Biochemist: The target is a CheY-like chemotaxis protein from Sphingomonadales.

Its sequence is: MCHVLVIEDEPLIAMLVADVAEIGGATSTVFAESEETAMIAARQMVPNVIVSDVDLKEGGRGPIAVAKIRDEFGPVPVIFVTGTPEDCEPCDYAHAILAKPMNEAAFLHAFAQVAPH

The starting nanobody, numbered sequentially like the target, is: QVQLQESGGGLVQAGGSLRLSCAASGRTSSIQVYGWYRQAPGKEREFVATISKYGNTLYADSVKGRFTISRDNAKNTVYLQMNSLKPEDTAVYYCAAALSEIEDGDEIWFLGEYYWGQGTQVTVSS

Structure prediction before any mutation:
């Protein structure tokens, strides 16, 4: 079982990420578009893997949302997929930081390292 | 590349229905996800619905239960069935597509770089 939280405020991008995660073995996916909805989603079911953008609408920050989730629930693996990898902060805890446009093989490699068997 | 052409817009009475079509041409096998967005005068473009190549769908809360997105892969066409239309649904409706391409043997996903149609006007009268 592999439950993935996708933190992304653009629905078509979120759908694409969920599709690639499913190729990688995700069995369920939940979407969040903001720091607040990401925490709500994590409280409803703690994810096995988080895949997050860095910049969210209205000044929201994926790394801040993820850091708070990890503070509450422990070290959930995180893959960032972002157009601004140089601006990923705080991201020291990330398993991987992948650029957009996203290389599928790089994502699947990173995902395989952290997904439950 | 990819070209998208919407059709099916028009004037309809509240409570009525319309079916929008978006025909894709060009490198259509590279399309991973289609979406419908809409923009009312003076408002920002907003998400309506999306469908992946595997048939998974997602809807904006404002249209859930009333609108259905579907696709016909043989015709490279995506549809938006709009039922129980309200004056608030009045907008220009845009088809969008997100693609992947093979680069140096790897599949590259172009996240956030959509191809857009020209739009089709939907007007819902009271």
């Amino acid at each position: 079982m592999c439950h993935v939280l996708v933190i992304e405020d653009e629905p078509l991008i979120a759908m694409l990420v969920a599709d690639v995660a499913e190729i990688g073995g995700a069995t369920s996916t939940v979407f969040a578009e903001s720091e607040e909805t990401a925490m709500i989603a994590a409280r409803q079911m703690v994810p096995n893997v988080i895949v997050s953008d860095v910049d969210l609408k209205e000044g929201g920050r994926g790394p801040i949302a993820v850091a708070k989730i990890r503070d509450e629930f422990g070290p959930v693996p995180v893959i960032f997929v972002t157009g601004t990898p140089e601006d990923c902060e705080p991201c020291d805890y990330a398993h991987a930081i992948l650029a957009k446009p996203m290389n599928e093989a790089a994502f699947l490699h990173a995902f395989a390292q952290v997904a439950p068997h | 590349q990819v070209q998208l052409q919407e059709s099916g817009g028009g004037l309809v009475q509240a409570g009525g229905s319309l079916r929008l079509s978006c025909a894709a041409s060009g490198r259509t096998s590279s399309i991973q996800v289609y979406g419908w967005y809409r923009q009312a005068p003076g408002k920002e473009r907003e998400f309506v619905a999306t469908i992946s190549k595997y048939g998974n769908t997602l809807y904006a809360d404002s249209v859930k239960g009333r609108f259905t997105i579907s696709r016909d892969n043989a015709k490279n066409t995506v549809y938006l069935q709009m039922n129980s239309l309200k004056p608030e649904d009045t907008a220009v409706y845009y088809c969008a597509a997100a693609l992947s391409e093979i680069e140096d043997g790897d599949e590259i996903w172009f996240l956030g770089e959509y191809y857009w149609g020209q739009g089709t006007q939907v007007t819902v009268s009271s």

Structural biologist: All the structures and binding effects here come from computation rather than measurement.

Biochemist: The first trial is G35→D, in the nanobody's CDR1. How does it fare?

Structural biologist: It ranks far worse than the start, which remains the parent. Glycine only grazes the target's L12, and with aspartate the complex cannot be modelled reliably. There may be no room for a charged side chain beside that leucine.

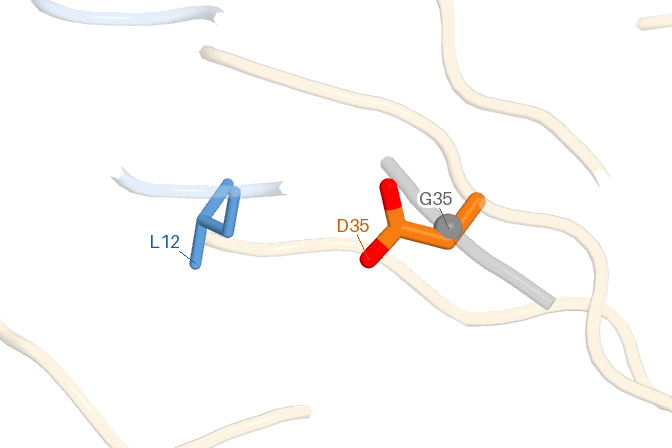
G35→D near the target's L12, with the old side chain in gray, the new one in orange and target residues in blue. In every panel, a dashed line is a polar contact in that particular model; the text counts only contacts that most of the models share.

Biochemist: What about Y54→L, in CDR2?

Structural biologist: That variant is predicted to bind more tightly and becomes the parent. Tyrosine rests against the target's D19, whereas leucine touches both D19 and E22 and hydrogen-bonds to D19 through its backbone. The binder's T50, K53 and L58 also gain contacts, so the smaller side chain may let CDR2 settle against the target helix.

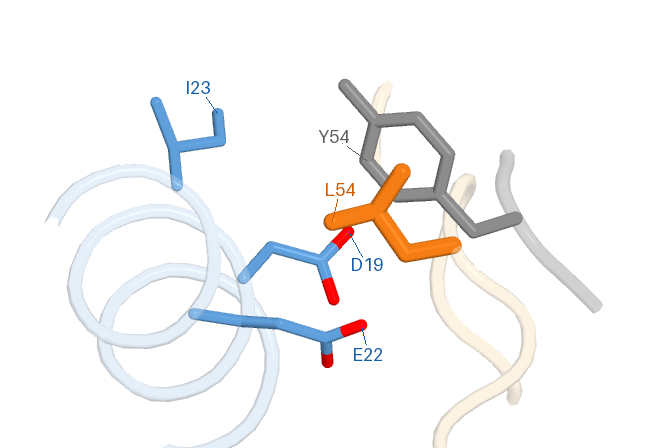
Y54→L beside the target's D19, E22 and I23.

Biochemist: How does V33→Y in CDR1 compare?

Structural biologist: It is a large predicted loss, so valine stays. Both residues lie against the target's L12, M15 and L16. Tyrosine adds a hydrogen bond to the target's D19, but the binder's Q32 loses its contact with L16. The ring probably crowds a hydrophobic spot that valine already fills.

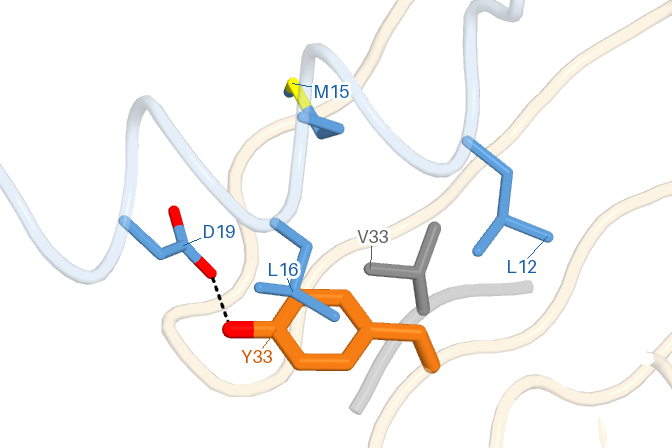
V33→Y with the target's L12, M15, L16 and D19.

Biochemist: E107→K reverses a charge in CDR3. What happens?

Structural biologist: The mutation is predicted to be neutral and is not kept. Glutamate sits near the like charge of the target's E104, and lysine turns that into a salt bridge. Both make the same backbone-to-backbone hydrogen bond with E104, which may matter more than the charge.

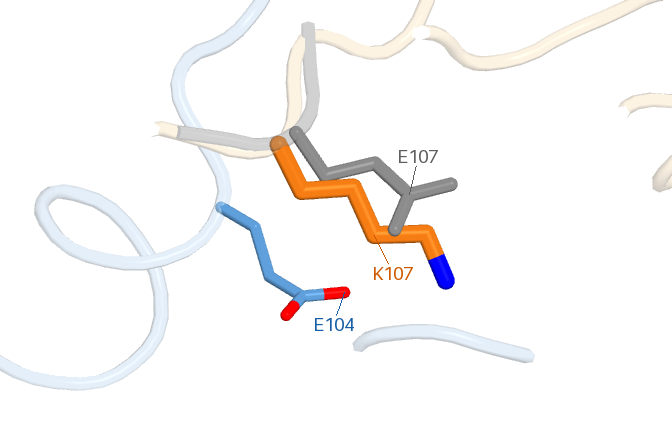
E107→K next to the target's E104.

Biochemist: And A97→V, also in CDR3?

Structural biologist: It ranks about level with the parent, which keeps alanine. Neither residue makes a lasting contact with the target, so the added bulk apparently has little to act on.

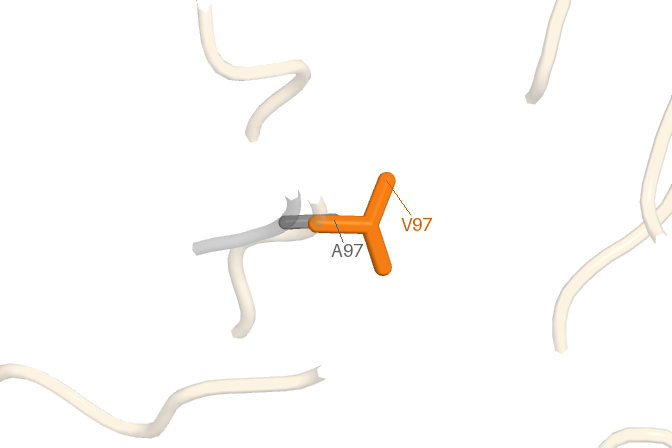
A97→V, with no target residue close enough to be drawn.

Biochemist: What does Q32→A do in CDR1?

Structural biologist: Predicted binding hardly changes, and glutamine stays. It leans on the target's L16, while alanine only brushes L16 and D19. That suggests the glutamine's contact contributes little.

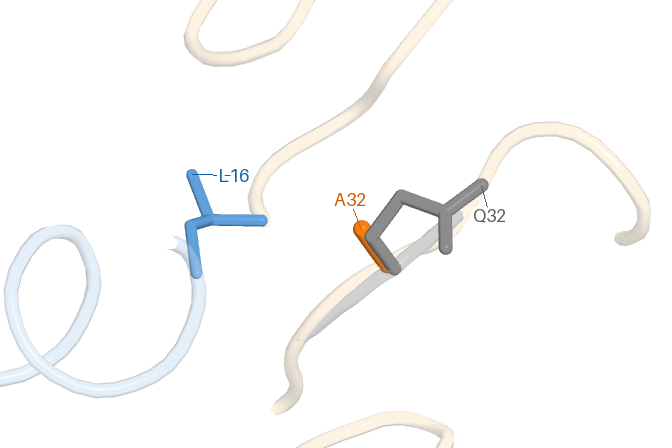
Q32→A near the target's L16.

Biochemist: How about K53→H, in CDR2?

Structural biologist: It ranks much the same, so the parent stands. The backbone hydrogen bond from this position to the target's D19 gives way to a glancing contact. Nearby, the binder's S52 and N56 pick up the target's M15 as its own L58 lets go, so the small shifts may cancel.

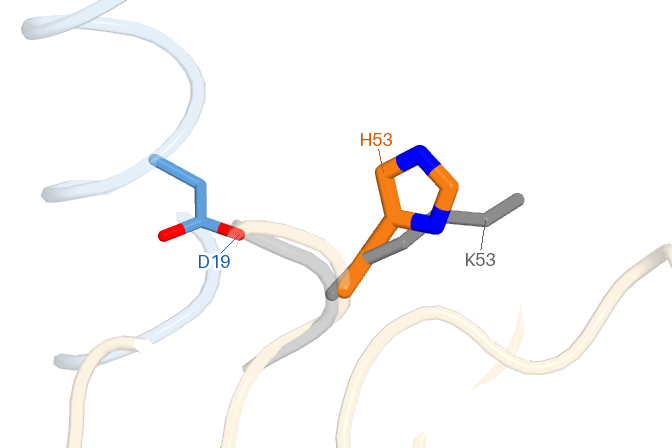
K53→H beside the target's D19.

Biochemist: Back in CDR1, how does V33→M fare?

Structural biologist: It is predicted to bind more weakly and is dropped. Methionine covers the target's L12, M15 and L16 as valine does, but the binder's K53 and L54 lose their backbone hydrogen bonds to D19. As with tyrosine, a larger residue here seems to disturb its neighbours.

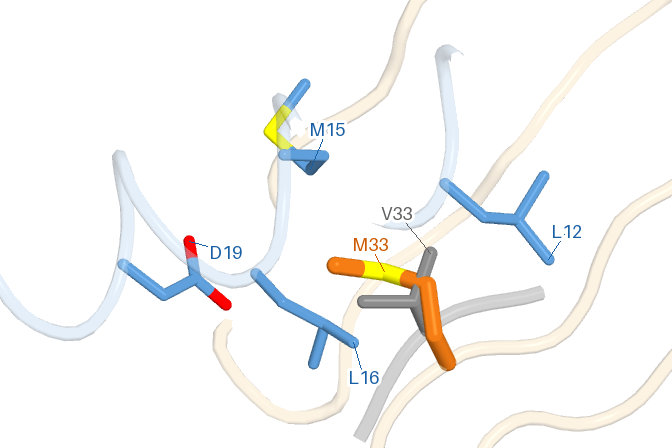
V33→M with the target's L12, M15, L16 and D19.

Biochemist: What comes of L58→E, in CDR2?

Structural biologist: It is a predicted gain, and joins Y54→L in the parent. Leucine touches the target's P11 and M15, while glutamate lies against M15 and the strand residue F31. The binder's S52 and N56 gain contacts with M15 and its E107 hydrogen-bonds to the target's N103, though its T50 and K53 lose contacts. Glutamate forms no salt bridge, so the benefit may come from this rearrangement, but the contacts leave the cause unclear.

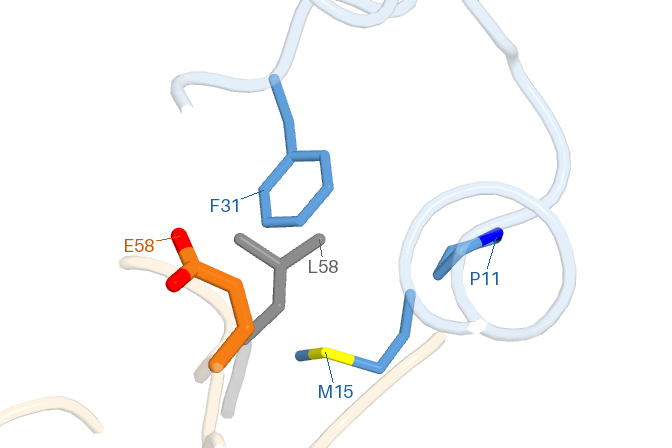
L58→E with the target's P11, M15 and F31.

Biochemist: On that parent, what does L54→S do in CDR2?

Structural biologist: It ranks lower, so leucine stays. Serine hydrogen-bonds to the target's D19, but gives up leucine's backbone bond to that residue and its packing along D19 and E22. A small polar group apparently cannot replace that fit, even against an acidic surface.

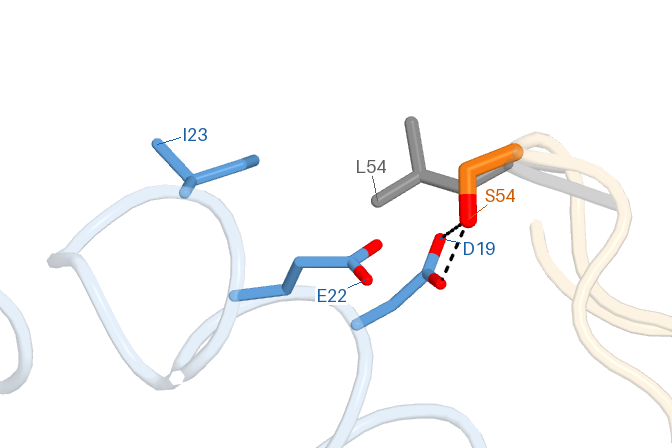
L54→S beside the target's D19, E22 and I23.

Biochemist: And N56→I, in the same loop?

Structural biologist: That is predicted to be strongly deleterious, and asparagine is retained. Both side chains touch the target's M15, but only asparagine hydrogen-bonds to D19 and E22. Isoleucine's side chain has no donor, so it probably leaves those carboxylates short of a partner, even though the binder's K53 regains its backbone bond to D19.

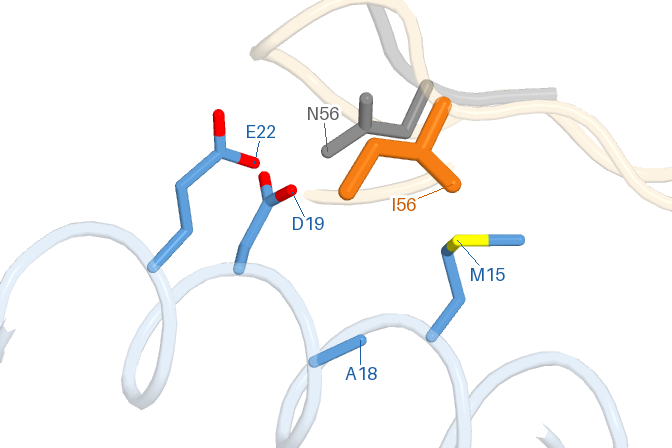
N56→I with the target's M15, A18, D19 and E22.

Biochemist: The next trial pairs T50→L with N56→H, both in CDR2. What is the result?

Structural biologist: The pair ranks far lower, and neither is kept. Leucine extends threonine's contact with the target's M15 to P11 and L12. Histidine keeps the hydrogen bond to the target's E22, but loses the one to D19 and moves from M15 onto A18 and D19. The binder's Y114 also loses its hydrogen bonds to the target's E10 and the backbone of L12. Replacing asparagine is a plausible cause, given N56→I, but this trial cannot separate the two mutations.

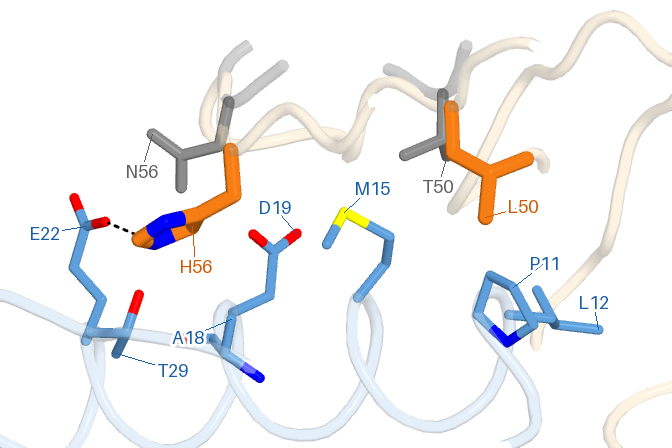
T50→L and N56→H with target residues including P11, L12, M15, A18, D19 and E22.

Biochemist: What happens with G112→F, in CDR3?

Structural biologist: The ranking is essentially unchanged, so the parent keeps glycine. Glycine scarcely reaches the target's I13, whereas phenylalanine spreads across I13, L16, V81, K100 and M102. The contacts do not explain why so much added packing brings no predicted benefit.

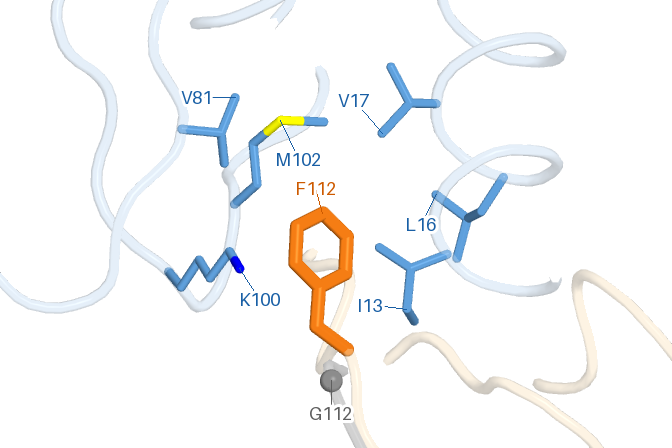
G112→F among the target's I13, L16, V17, V81, K100 and M102.

Biochemist: And K53→R, in CDR2?

Structural biologist: It is predicted to be neutral, and lysine stays. In this parent, either residue only skims the target's D19. Together with the histidine result, that suggests this side chain matters little.

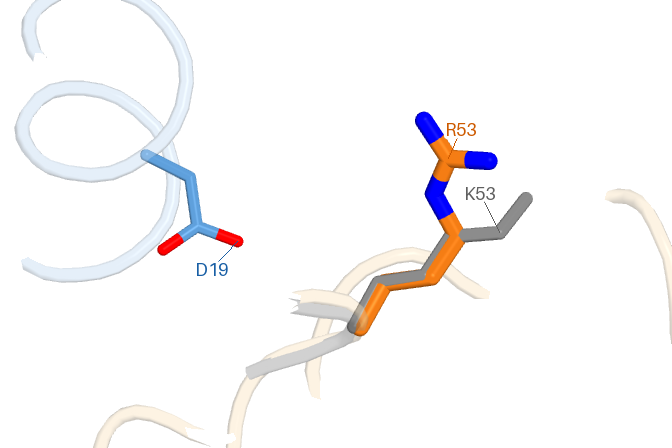
K53→R near the target's D19.

Biochemist: How do A98→L and G112→T fare together in CDR3?

Structural biologist: The pair is predicted to be beneficial, and both enter the parent. Alanine lightly touches the target's L12 and L16, while leucine sits against L12 and I13. Threonine packs against the target's I13 and K100, where glycine offered almost nothing. The binder's Y114 gives up its contact with I13 and its bond to the backbone of L12. Filling the space around I13 may outweigh those losses, but neither mutation is tested alone, so the credit belongs to the pair.

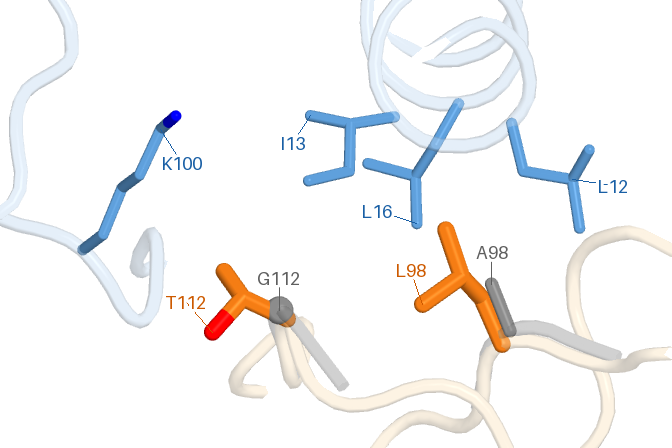
A98→L and G112→T with the target's L12, I13, L16 and K100.

Biochemist: What about L54→R, in CDR2?

Structural biologist: It ranks on a par with the parent, so leucine remains. Arginine preserves the backbone bond to the target's D19 and the packing along D19 and E22, adding a contact with I23 and a salt bridge to E22. Its aliphatic stem may stand in for leucine in a way that serine and the rigid tyrosine ring cannot. The charge brings no evident advantage.

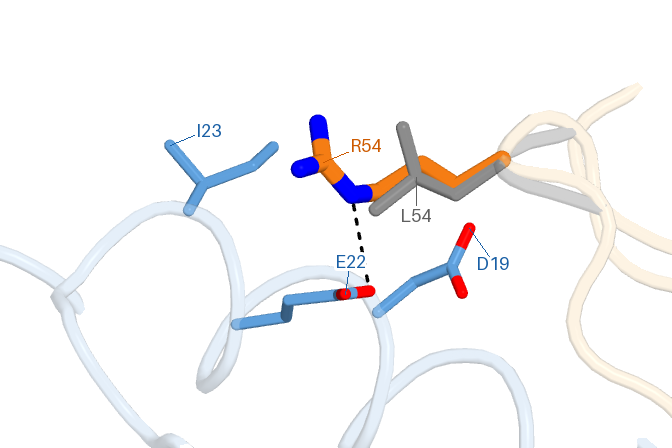
L54→R beside the target's D19, E22 and I23.

Biochemist: And T50→N, also in CDR2?

Structural biologist: There is no clear predicted gain or loss, and threonine stays. Asparagine still touches the target's M15, but trades the contact with L12 for a hydrogen bond to the backbone of P11. The exchange seems roughly even.

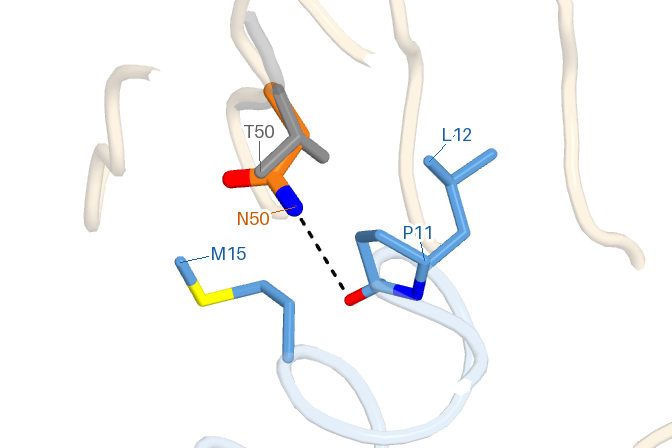
T50→N with the target's P11, L12 and M15.

Biochemist: Which design is best overall?

Structural biologist: The one carrying Y54→L, L58→E, A98→L and G112→T, which ranks far higher than the start and has a confidently predicted interface.

Its sequence is: QVQLQESGGGLVQAGGSLRLSCAASGRTSSIQVYGWYRQAPGKEREFVATISKLGNTEYADSVKGRFTISRDNAKNTVYLQMNSLKPEDTAVYYCAALLSEIEDGDEIWFLTEYYWGQGTQVTVSS

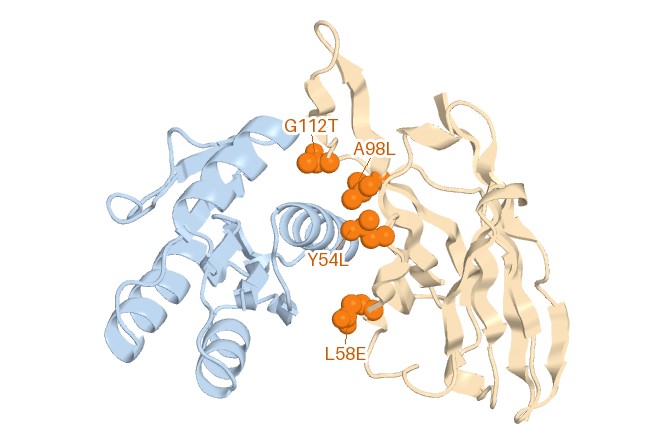
The whole final complex, with the target in pale blue, the binder in pale orange and side chains that differ from the start as orange spheres.

Biochemist: So what does this target want from a binder?

Structural biologist: The predictions favor close-fitting, largely nonpolar cover for the target's helical patch of P11, L12, I13, M15 and L16. The binder supplies it with a compact V33, the framework aromatics Y37 and F47, and the pair L98 and T112. At the edge of the patch, binder position 50 accepts threonine or asparagine, and 58 does better with glutamate than leucine.

For the target's acidic D19 and E22, they favor hydrogen-bond donors: the binder's N56 and S52, and the backbone of position 54, where leucine or arginine also supplies packing.

In the final model of CDR3, the binder's F110 lays its ring against the target's L16 and V20 and pairs its backbone with M102. The binder's I108 pairs likewise with the target's E104, its W109 covers P101 and N103, and its Y114 hydrogen-bonds to E10. Those roles rest on the model alone, since no trial changes these residues.

The predictions argue against aspartate at binder position 35, larger residues at 33, serine or tyrosine at 54, and giving up N56's hydrogen bonds. They show little reward for new salt bridges at 54 or 107 or a large ring at 112, and favor instead a snug fit that preserves the hydrogen bonds to the target's D19 and E22.